# Reshaping a minibinder against a bacterial PHP domain-containing protein

The starting design is a helical, 92-residue minibinder that lays its second and third helices against a bacterial PHP domain-containing protein, with its fourth helix reaching a target loop.

Target sequence: MLIDLHVHTAVSSPCSQIDPIQLIKVASTTALDAICVTEHEETEGAEVAWRLGTESGFPVLRGIEIYTDLGDVLLFGPARSSYPTRTPFCELLAEVRESGGVLILCHPCRGAHDLFDTMKPETADFLLSNIDAVETRNGGTTPVANGTAEAMAARYGLPGVGGSDAHFLMQLGRCLTIFERDINGEDDLVREIKAGRCRAVSASEIEQNVMPEFRRL

Starting binder: MLLSFEELLEEAKDVVFEFFEENPENPDAEELLEALEDFAEENSETVEEYIENFGVFSSPKVFLMFLASEIQSEDDEIYEAIEEMLDILENY

The predicted pose of the binder on its target:
């Protein structure tokens, strides 16, 4: 299954220009089998997109992107509908370990300086020893920085995932995750990522048309 | 109302210029404007197709947010200018 794990709508992501109705319509024209809606600190946008996907027959999975003191993380299987900005990672980790969710470190090497440039080695080791996966293909991140994240994930034996980080409809499907087994909900997604049965790719690395074609809409 | 790509680009440059108006010779502003113009020229067919199909660029500020989100750079000055501009545009 071809799944974009990292999509923002305007419902809970002020920086996103994506209308969730248009998101479902556009996603249905691509070779994507599902999308994950993972907005900033709140699950409302994911719930809206999930309902629209259910009504139209296009699978939407619900997650959240949380800004922590140790970086941005994707969470599937959140215990809460909202989290404070700069949520302490250790508190989030304890909650997630109890609830059985999956934590993914987002785009850790994006920008002029990566997340680890100012982080103490012991803190970095703690983070990477307690995260379940790394975003090694992010659609808003350069190929070089994605490659650095992939090398880091491999060093720690962590699986890689892919997501577009789309804030505009044309960005949908730029990066995605391949799953060999069927994903029929968030529980399946959590299970397959924790087992490392996933592969991160960019749209240019596969033959399927996972990005929107503008003329057909 | 939808604007042409050239109309949107010119209005987006005006927004960037107004943002740096207190520092019209700011090196970051000149580098950002040049990067936006180069990106827009290299990708004009894609942007025009997007406008025709989705109508998402209903204002110069939305168009500028899109261009800024599409410029990927490891140059510290350009990256900082993009981040600063995106932060400002998100709060208006």
């Amino acid at each position: 299954m071809l799944i974009d794990l990292h999509v923002h709508t305007a419902v809970s992501s002020p920086c996103s220009q994506i209308d969730p109705i248009q998101l479902i319509k556009v996603a249905s024209t691509t070779a994507l089998d599902a999308i994950c809606v993972t907005e900033h600190e709140e699950t409302e946008g994911a719930e809206v997109a999930w309902r629209l996907g259910t009504e139209s027959g296009f699978p939407v999975l619900r997650g959240i992107e949380i800004y922590t003191d140790l970086g941005d993380v994707l969470l599937f299987g959140p215990a809460r509908s909202s989290y404070p900005t700069r949520t302490p990672f250790c508190e989030l980790l304890a909650e997630v370990r109890e609830s059985g969710g999956v934590l993914i470190l987002c785009h850790p090497c994006r920008g002029a300086h990566d997340l680890f440039d100012t982080m103490k080695p012991e803190t970095a080791d703690f983070l990477l020893s307690n995260i379940d996966a790394v975003e090694t293909r992010n659609g808003g991140t350069t190929p070089v920085a994605n490659g650095t994240a992939e090398a880091m994930a491999a060093r720690y034996g962590l699986p890689g995932v892919g997501g577009s980080d789309a804030h505009f409809l044309m960005q949908l499907g730029r990066c995605l995750t391949i799953f060999e087994r069927d994903i029929n909900g968030e529980d399946d997604l959590v299970r397959e990522i924790k087992a490392g049965r996933c592969r991160a790719v960019s749209a240019s690395e596969i033959e399927q048309n996972v990005m929107p074609e503008f003329r057909r809409l | 109302m939808l604007l042409s790509f050239e109309e949107l680009l010119e209005e987006a440059k005006d927004v960037v210029f107004e943002f740096f108006e207190e520092n019209p010779e700011n090196p970051d502003a000149e580098e950002l404007l040049e990067a936006l113009e180069d990106f827009a020229e290299e990708n004009s067919e894609t942007v025009e197709e997007y406008i025709e199909n989705f109508g998402v660029f209903s204002s110069p500020k939305v168009f500028l947010m899109f261009l800024a989100s599409e410029i990927q750079s490891e140059d510290d000055e350009i990256y900082e200018a993009i981040e600063e501009m995106l932060d400002i545009l998100e709060n208006y």

Every structure and outcome here is a computed view of the interface, not a laboratory measurement.

The binder's aromatic residues Y50, F54, F57 and F66 cover a hydrophobic patch formed by target F168, L169, M170 and F214. Beside it, binder S69 and E70 make polar contacts around target Q171, while binder D76 and Y79 rest on target A112 and G111.

## Round 1

Y50→L, F54→L and E70→Q go in together. Y50 hydrogen-bonds to the backbone of target L169, both rings lie against L169 and F214, and E70 bonds with target Q171 and R174.

With these substitutions in place, the target is predicted to be engaged worse than by the starting design, which remains the running best. No reliable pose emerges. Lost aromatic surface, lost hydrogen bonding or lost charge could each contribute.

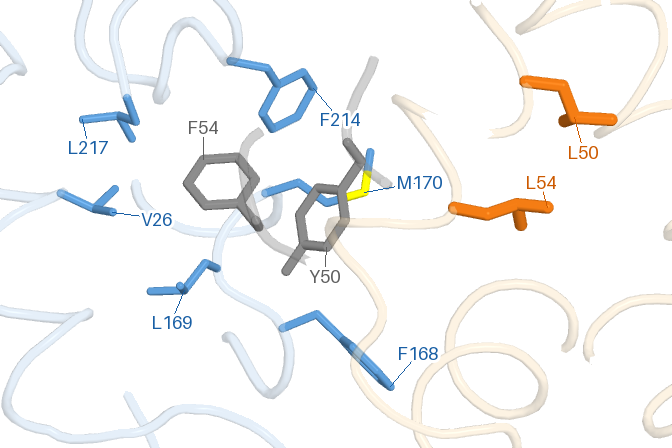
F54→L and Y50→L overlaid on the earlier pose near target L169, M170 and F214, with old side chains gray, new ones orange and target residues blue. Throughout, dashed lines are the polar contacts of just the one model drawn; the discussion ignores those that don't recur across predictions.

## Round 2

F54→Y adds a hydroxyl to the ring touching target L169, F214 and L217. Q72→Y enlarges a helix 3 residue that grazes the target's G139 to T142 loop.

The resulting complex is likely looser than with the running best. The binder's placement is uncertain, so contacts cannot tell us which tyrosine is responsible.

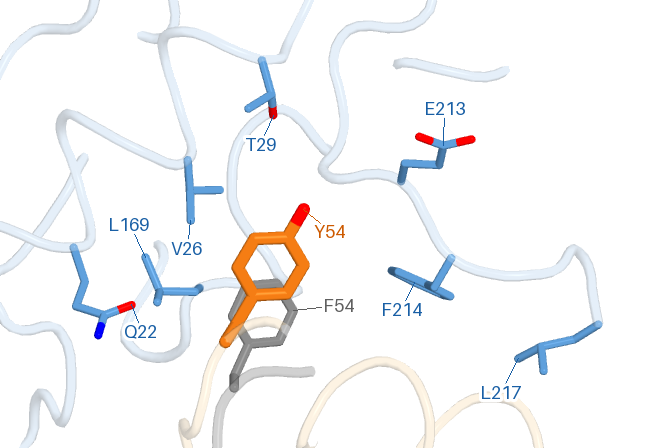
F54→Y beside target V26, L169, F214 and L217.

## Round 3

Y50→M and F66→L replace two rings that share target M170. Y50 also reaches target L169 and F214, and F66 reaches target F168.

Following these substitutions, the modelled complex is less stable and has no well-defined pose. Both replacements are hydrophobic, which suggests that shape, or the tyrosine's hydrogen bond, matters beyond greasiness alone.

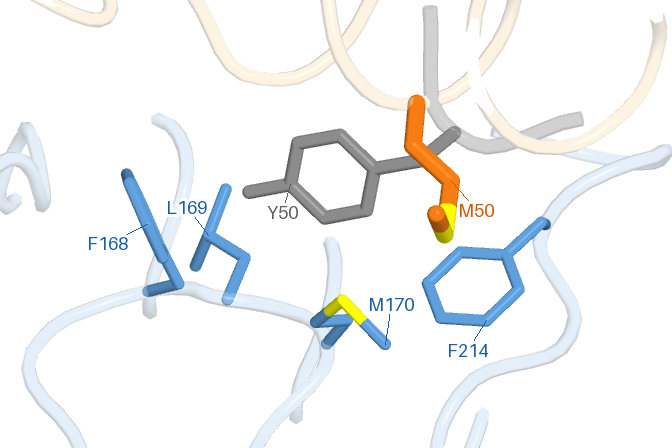
Y50→M among target F168, L169, M170 and F214.

## Round 4

E49→D shortens an acidic side chain on helix 2 that leans on target F214.

Versus the running best, this variant is probably an equally good binder by prediction, and it is not kept. D49 makes no persistent target contact, so the glutamate's touch on F214 seems to be worth little in this setting.

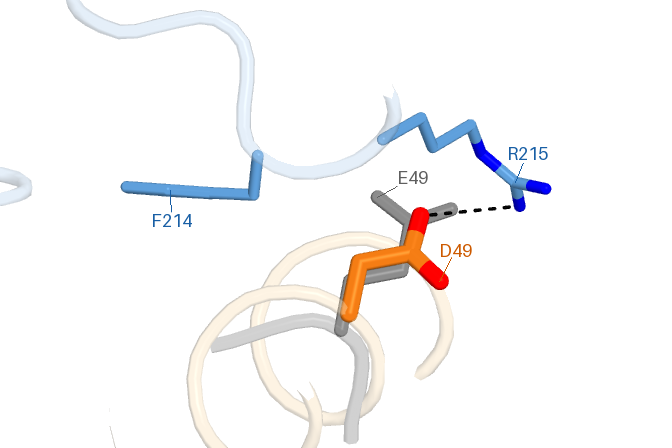
E49→D near target F214 and R215.

## Round 5

M65→T and E70→Y both fall on helix 3. M65 only brushes target C15 and F168, whereas E70 hydrogen-bonds to target Q171 and forms a salt bridge with R174.

Introduced into the running best, the pair produces a predicted loss in binding, leaving no dependable pose. Tyrosine cannot supply the salt bridge, and the β-branched threonine suits a helix less well than methionine, so either could be costly.

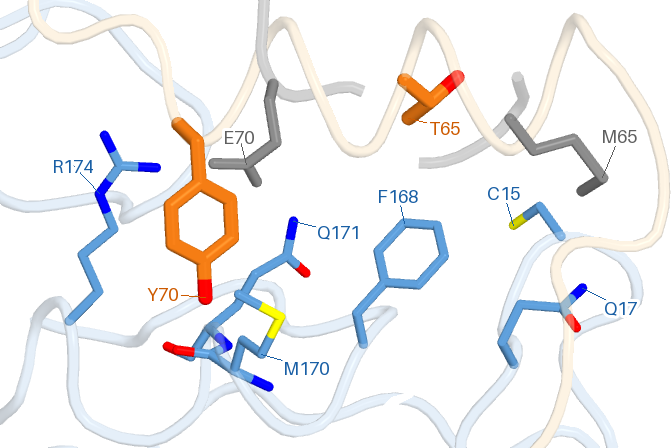
E70→Y and M65→T with target C15, F168, Q171 and R174.

## Round 6

This round combines V62→H, E70→N and E90→N. V62 sits against target Q17, E70 holds target Q171 and R174, and E90 on helix 4 skims target C15.

With all three in place, the target is expected to be engaged worse than by the running best. The new contacts are unresolved. A shorter, neutral residue facing the target's arginine is a plausible cause, though the other substitutions may share the blame.

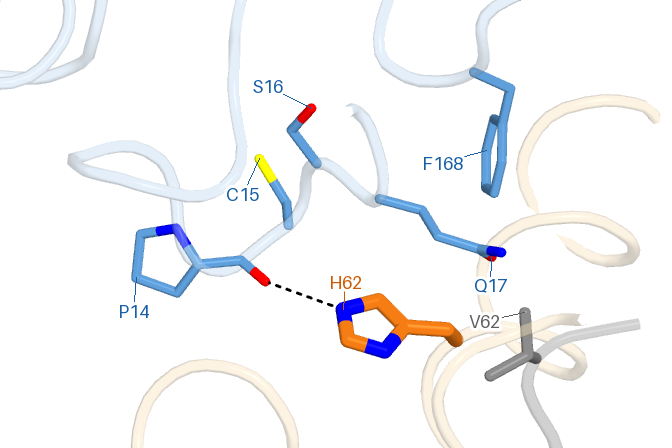
V62→H near target C15, Q17 and F168.

## Round 7

F66→P removes the ring lying on target F168 and M170, and E70→K reverses the charge that faces target Q171 and R174.

The complex formed with this binder is likely looser than with the running best, and it settles into no clear arrangement. Proline probably disturbs helix 3, while lysine would be expected to repel the arginine.

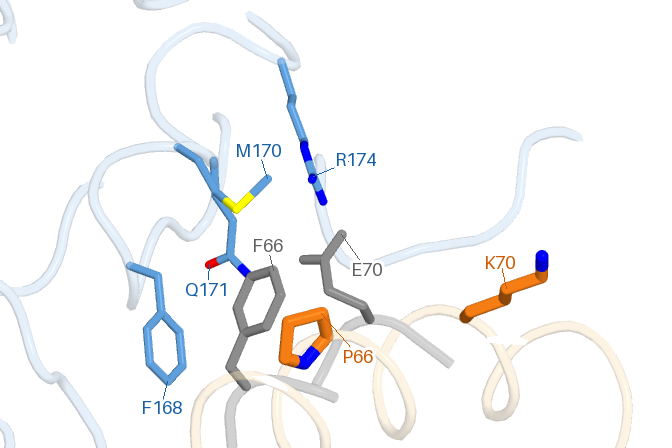
F66→P and E70→K overlaid on the earlier pose, with target F168, M170, Q171 and R174.

## Round 8

F54→Y returns, now with V56→Y. F54 contacts target L169, F214 and L217, while V56, in the loop after helix 2, has no regular partner.

Following these substitutions, the computed complex is about equally stable, and the running best stands. Y54 still meets target L169 and F214 but not L217, and Y56 finds no lasting contact. Tyrosine thus appears tolerable at position 54, which shifts suspicion for round 2 toward Q72→Y.

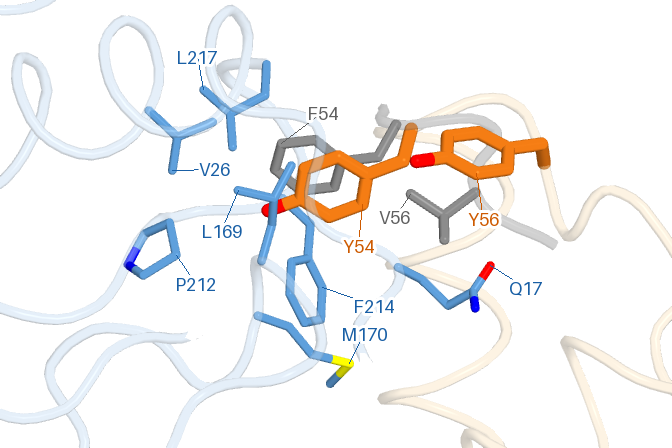
F54→Y and V56→Y with target Q17, L169, F214 and L217.

## Round 9

F66→K puts a charge where the ring covers target F168 and M170. E90→W puts a large aromatic where the glutamate just reaches target C15.

Versus the running best, this variant is predicted to be the weaker binder, and it cannot be placed reliably. Burying a lysine against hydrophobic side chains would be expensive, although the tryptophan's effect is not separated out.

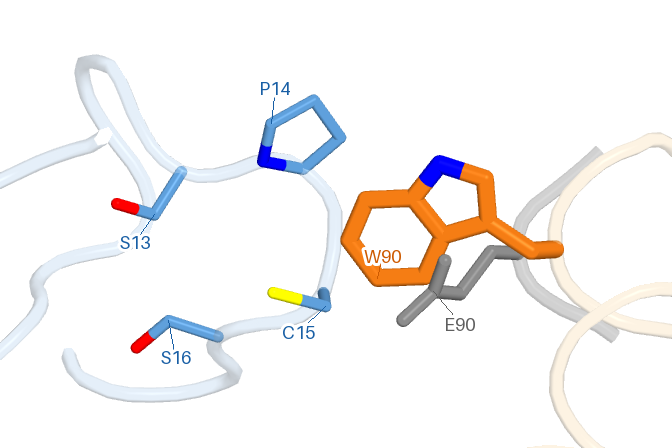
E90→W overlaid on the earlier pose beside target S13, P14, C15 and S16.

## Round 10

E70→D, on its own, keeps the charge but takes one methylene from the side chain that bonds with target Q171 and R174.

Introduced into the running best, it produces a computed loss in binding, with no trustworthy pose. Negative charge alone is apparently insufficient here. The carboxylate probably needs glutamate's reach, a reading consistent with every earlier variant at this position.

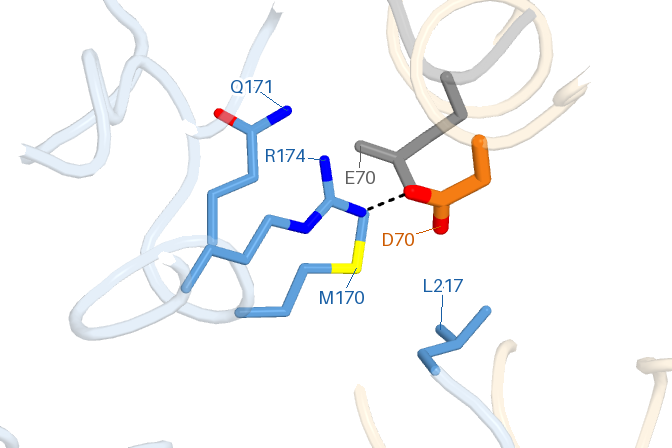
E70→D with target M170, Q171 and R174.

## Round 11

E49→L makes the residue against target F214 hydrophobic, and F66→D makes the one against target F168 and M170 acidic.

With both in place, the target is predicted to be engaged worse than by the running best. There is no firm pose to inspect, but F66→D is the likelier cause, since it gives up packing and brings a carboxylate to a nonpolar surface.

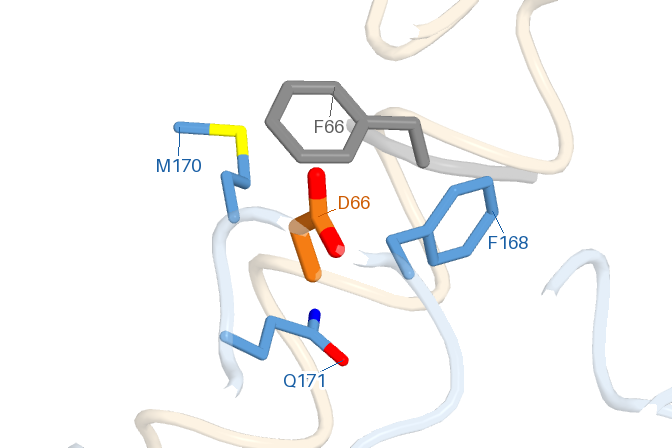
F66→D overlaid on the earlier pose near target F168, M170 and Q171.

## Round 12

N53→Y is paired with V62→T. N53 on helix 2 hydrogen-bonds to the backbone of target F214 and touches F214 and R215, while V62 rests on target Q17.

The complex bearing these substitutions is likely no different in strength from that of the running best, and neither is carried forward. Y53 lies on target F214 without the hydrogen bond, and T62, similar in shape to valine, stays on target Q17. Ring packing may make up for the lost bond.

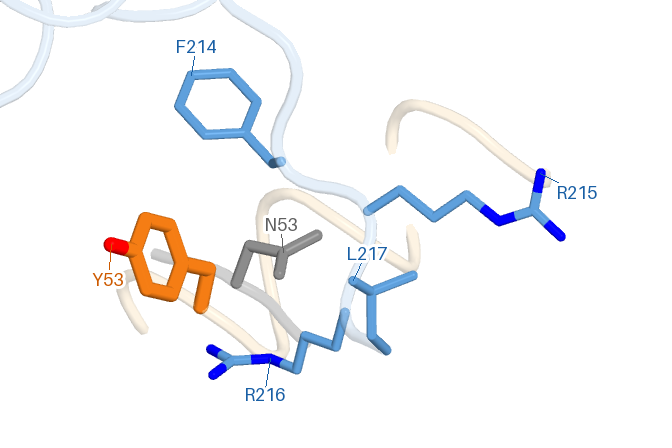
N53→Y alongside target F214, R215, R216 and L217.

## Round 13

S69→M replaces a helix 3 serine that hydrogen-bonds to target Q171. I82→A trims a helix 4 residue with no consistent target contact.

Following these substitutions, the modelled complex is far more stable, and this design becomes the running best. M69 trades the hydrogen bond for packing against target H167 and F168, while A82 stays off the interface. Elsewhere, binder V62 gains contact with target F168, binder S73 with target G140, and binder D76 with target G111.

Methionine's long, flexible side chain probably fills space that serine leaves empty. The alanine may also help the helices settle, so the credit belongs to the pair.

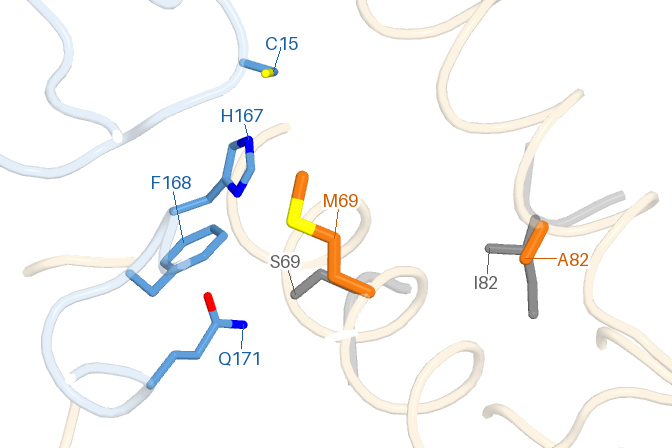
S69→M and I82→A with target C15, H167, F168 and Q171.

## Round 14

F66→Q and M69→L alter neighbours on one face of helix 3. F66 covers target F168 and M170, and M69 covers target H167 and F168.

Versus the running best, this variant is expected to be much the weaker binder, and its pose is undetermined. Glutamine is polar and leucine is shorter and branched, so the packing around target F168 may be undermined from both positions at once.

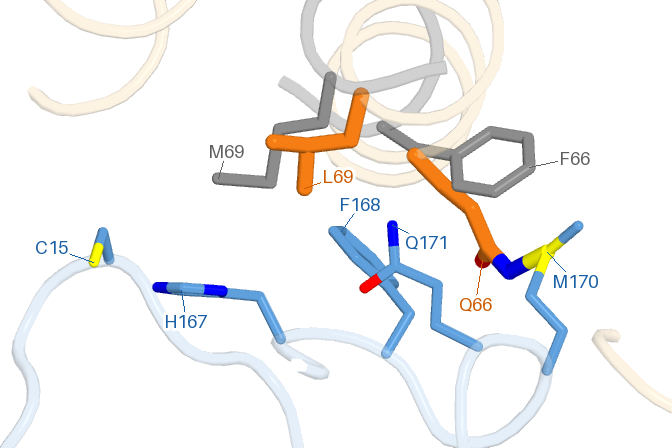
M69→L and F66→Q around target H167, F168 and M170.

## Round 15

F54→V, V56→E and S73→A come together. In the running best, F54 touches target L169 and F214, V56 now touches target F168, and S73 sits on target G140.

Introduced into that design, they produce a predicted gain in binding, and all three are kept. V54 retains target F214, A73 retains target G140, and E56 has no stable partner. Binder V47 picks up target M170 and binder E49 forms a salt bridge with target R215, while binder M65 loses its packing on target C15.

A smaller residue at 54 may let helix 2 reseat, and alanine may stabilize helix 3, but the individual effects are unknown.

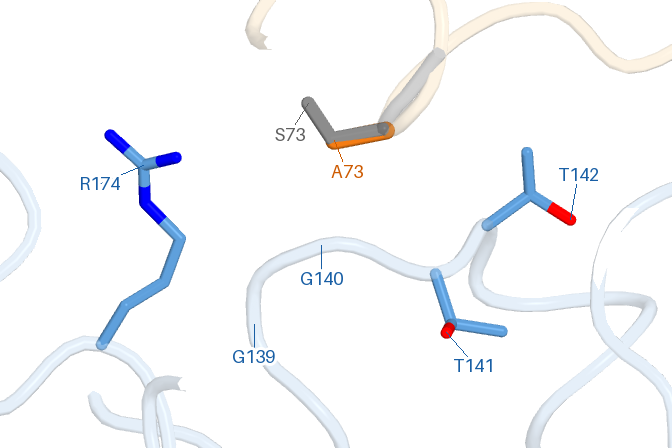
S73→A by target G139, G140, T141, T142 and R174.

## Round 16

E49→D is tried again, with M65→E. E49 now packs and pairs its charge with target R215, and M65 has only a glancing contact with target C15.

With both in place, the target is predicted to be engaged better, giving a new running best. D49 keeps the salt bridge and lies against target F214 as well as R215, while E65 makes no sustained contact. Because E49→D is neutral in round 4, either the altered surroundings now favor the shorter acid or M65→E helps in a way the contacts do not show.

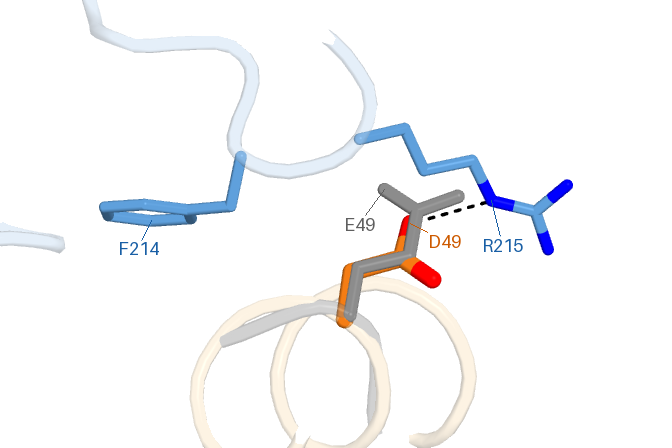
E49→D next to target F214 and R215.

## Round 17

V47→I adds one carbon to a helix 2 side chain that only just reaches target M170.

The modelled complex with this binder is likely tighter than with the running best, and the substitution is kept. I47 now packs properly against target M170. As the only change, it earns the credit, probably by closing a small gap at the hydrophobic patch.

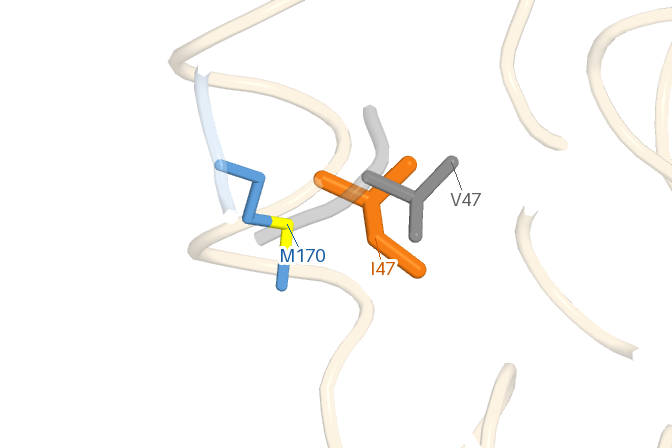
V47→I beside target M170.

## The resulting design

The round 17 design is the best overall and is predicted to bind far better than the start. It carries V47→I, E49→D, F54→V, V56→E, M65→E, S69→M, S73→A and I82→A.

Final binder: MLLSFEELLEEAKDVVFEFFEENPENPDAEELLEALEDFAEENSETIEDYIENVGEFSSPKVFLEFLAMEIQAEDDEIYEAAEEMLDILENY

Its interface is confidently predicted, though some details differ from earlier poses. Binder E56 now hydrogen-bonds to the backbone of target L169 and M170, whereas binder Y50 packs there without its original hydrogen bond. Binder D49 rests on target F214 without the salt bridge to R215.

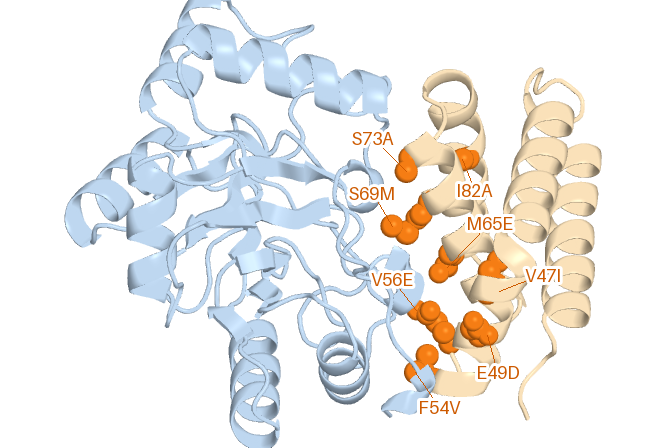
The whole final complex, with the target pale blue, the binder pale orange and side chains that differ from the start as orange spheres.

## What this target wants

The predictions favor close hydrophobic cover over target H167 to M170 and F214. On the binder, that means aromatics at 50, 57 and 66, methionine at 69 and isoleucine at 47. Of these, only the isoleucine is tested alone, and F57 is never varied. Beside this patch, they favor glutamate at binder position 70, with both the charge and the length to meet target Q171 and R174.

The binder's other contact positions look more permissive. In the combinations tried, 49 accepts either acid, 53 asparagine or tyrosine, 54 valine or an aromatic, and 62 valine or threonine, while a small residue suits 73 against target G140.

The predictions argue against shortening, neutralizing or reversing binder E70, and against putting charged, polar or helix-breaking residues at 66. Even designs that swap Y50 or F66 for an aliphatic side chain fare worse, so the favored course is to keep those rings and improve the packing around them.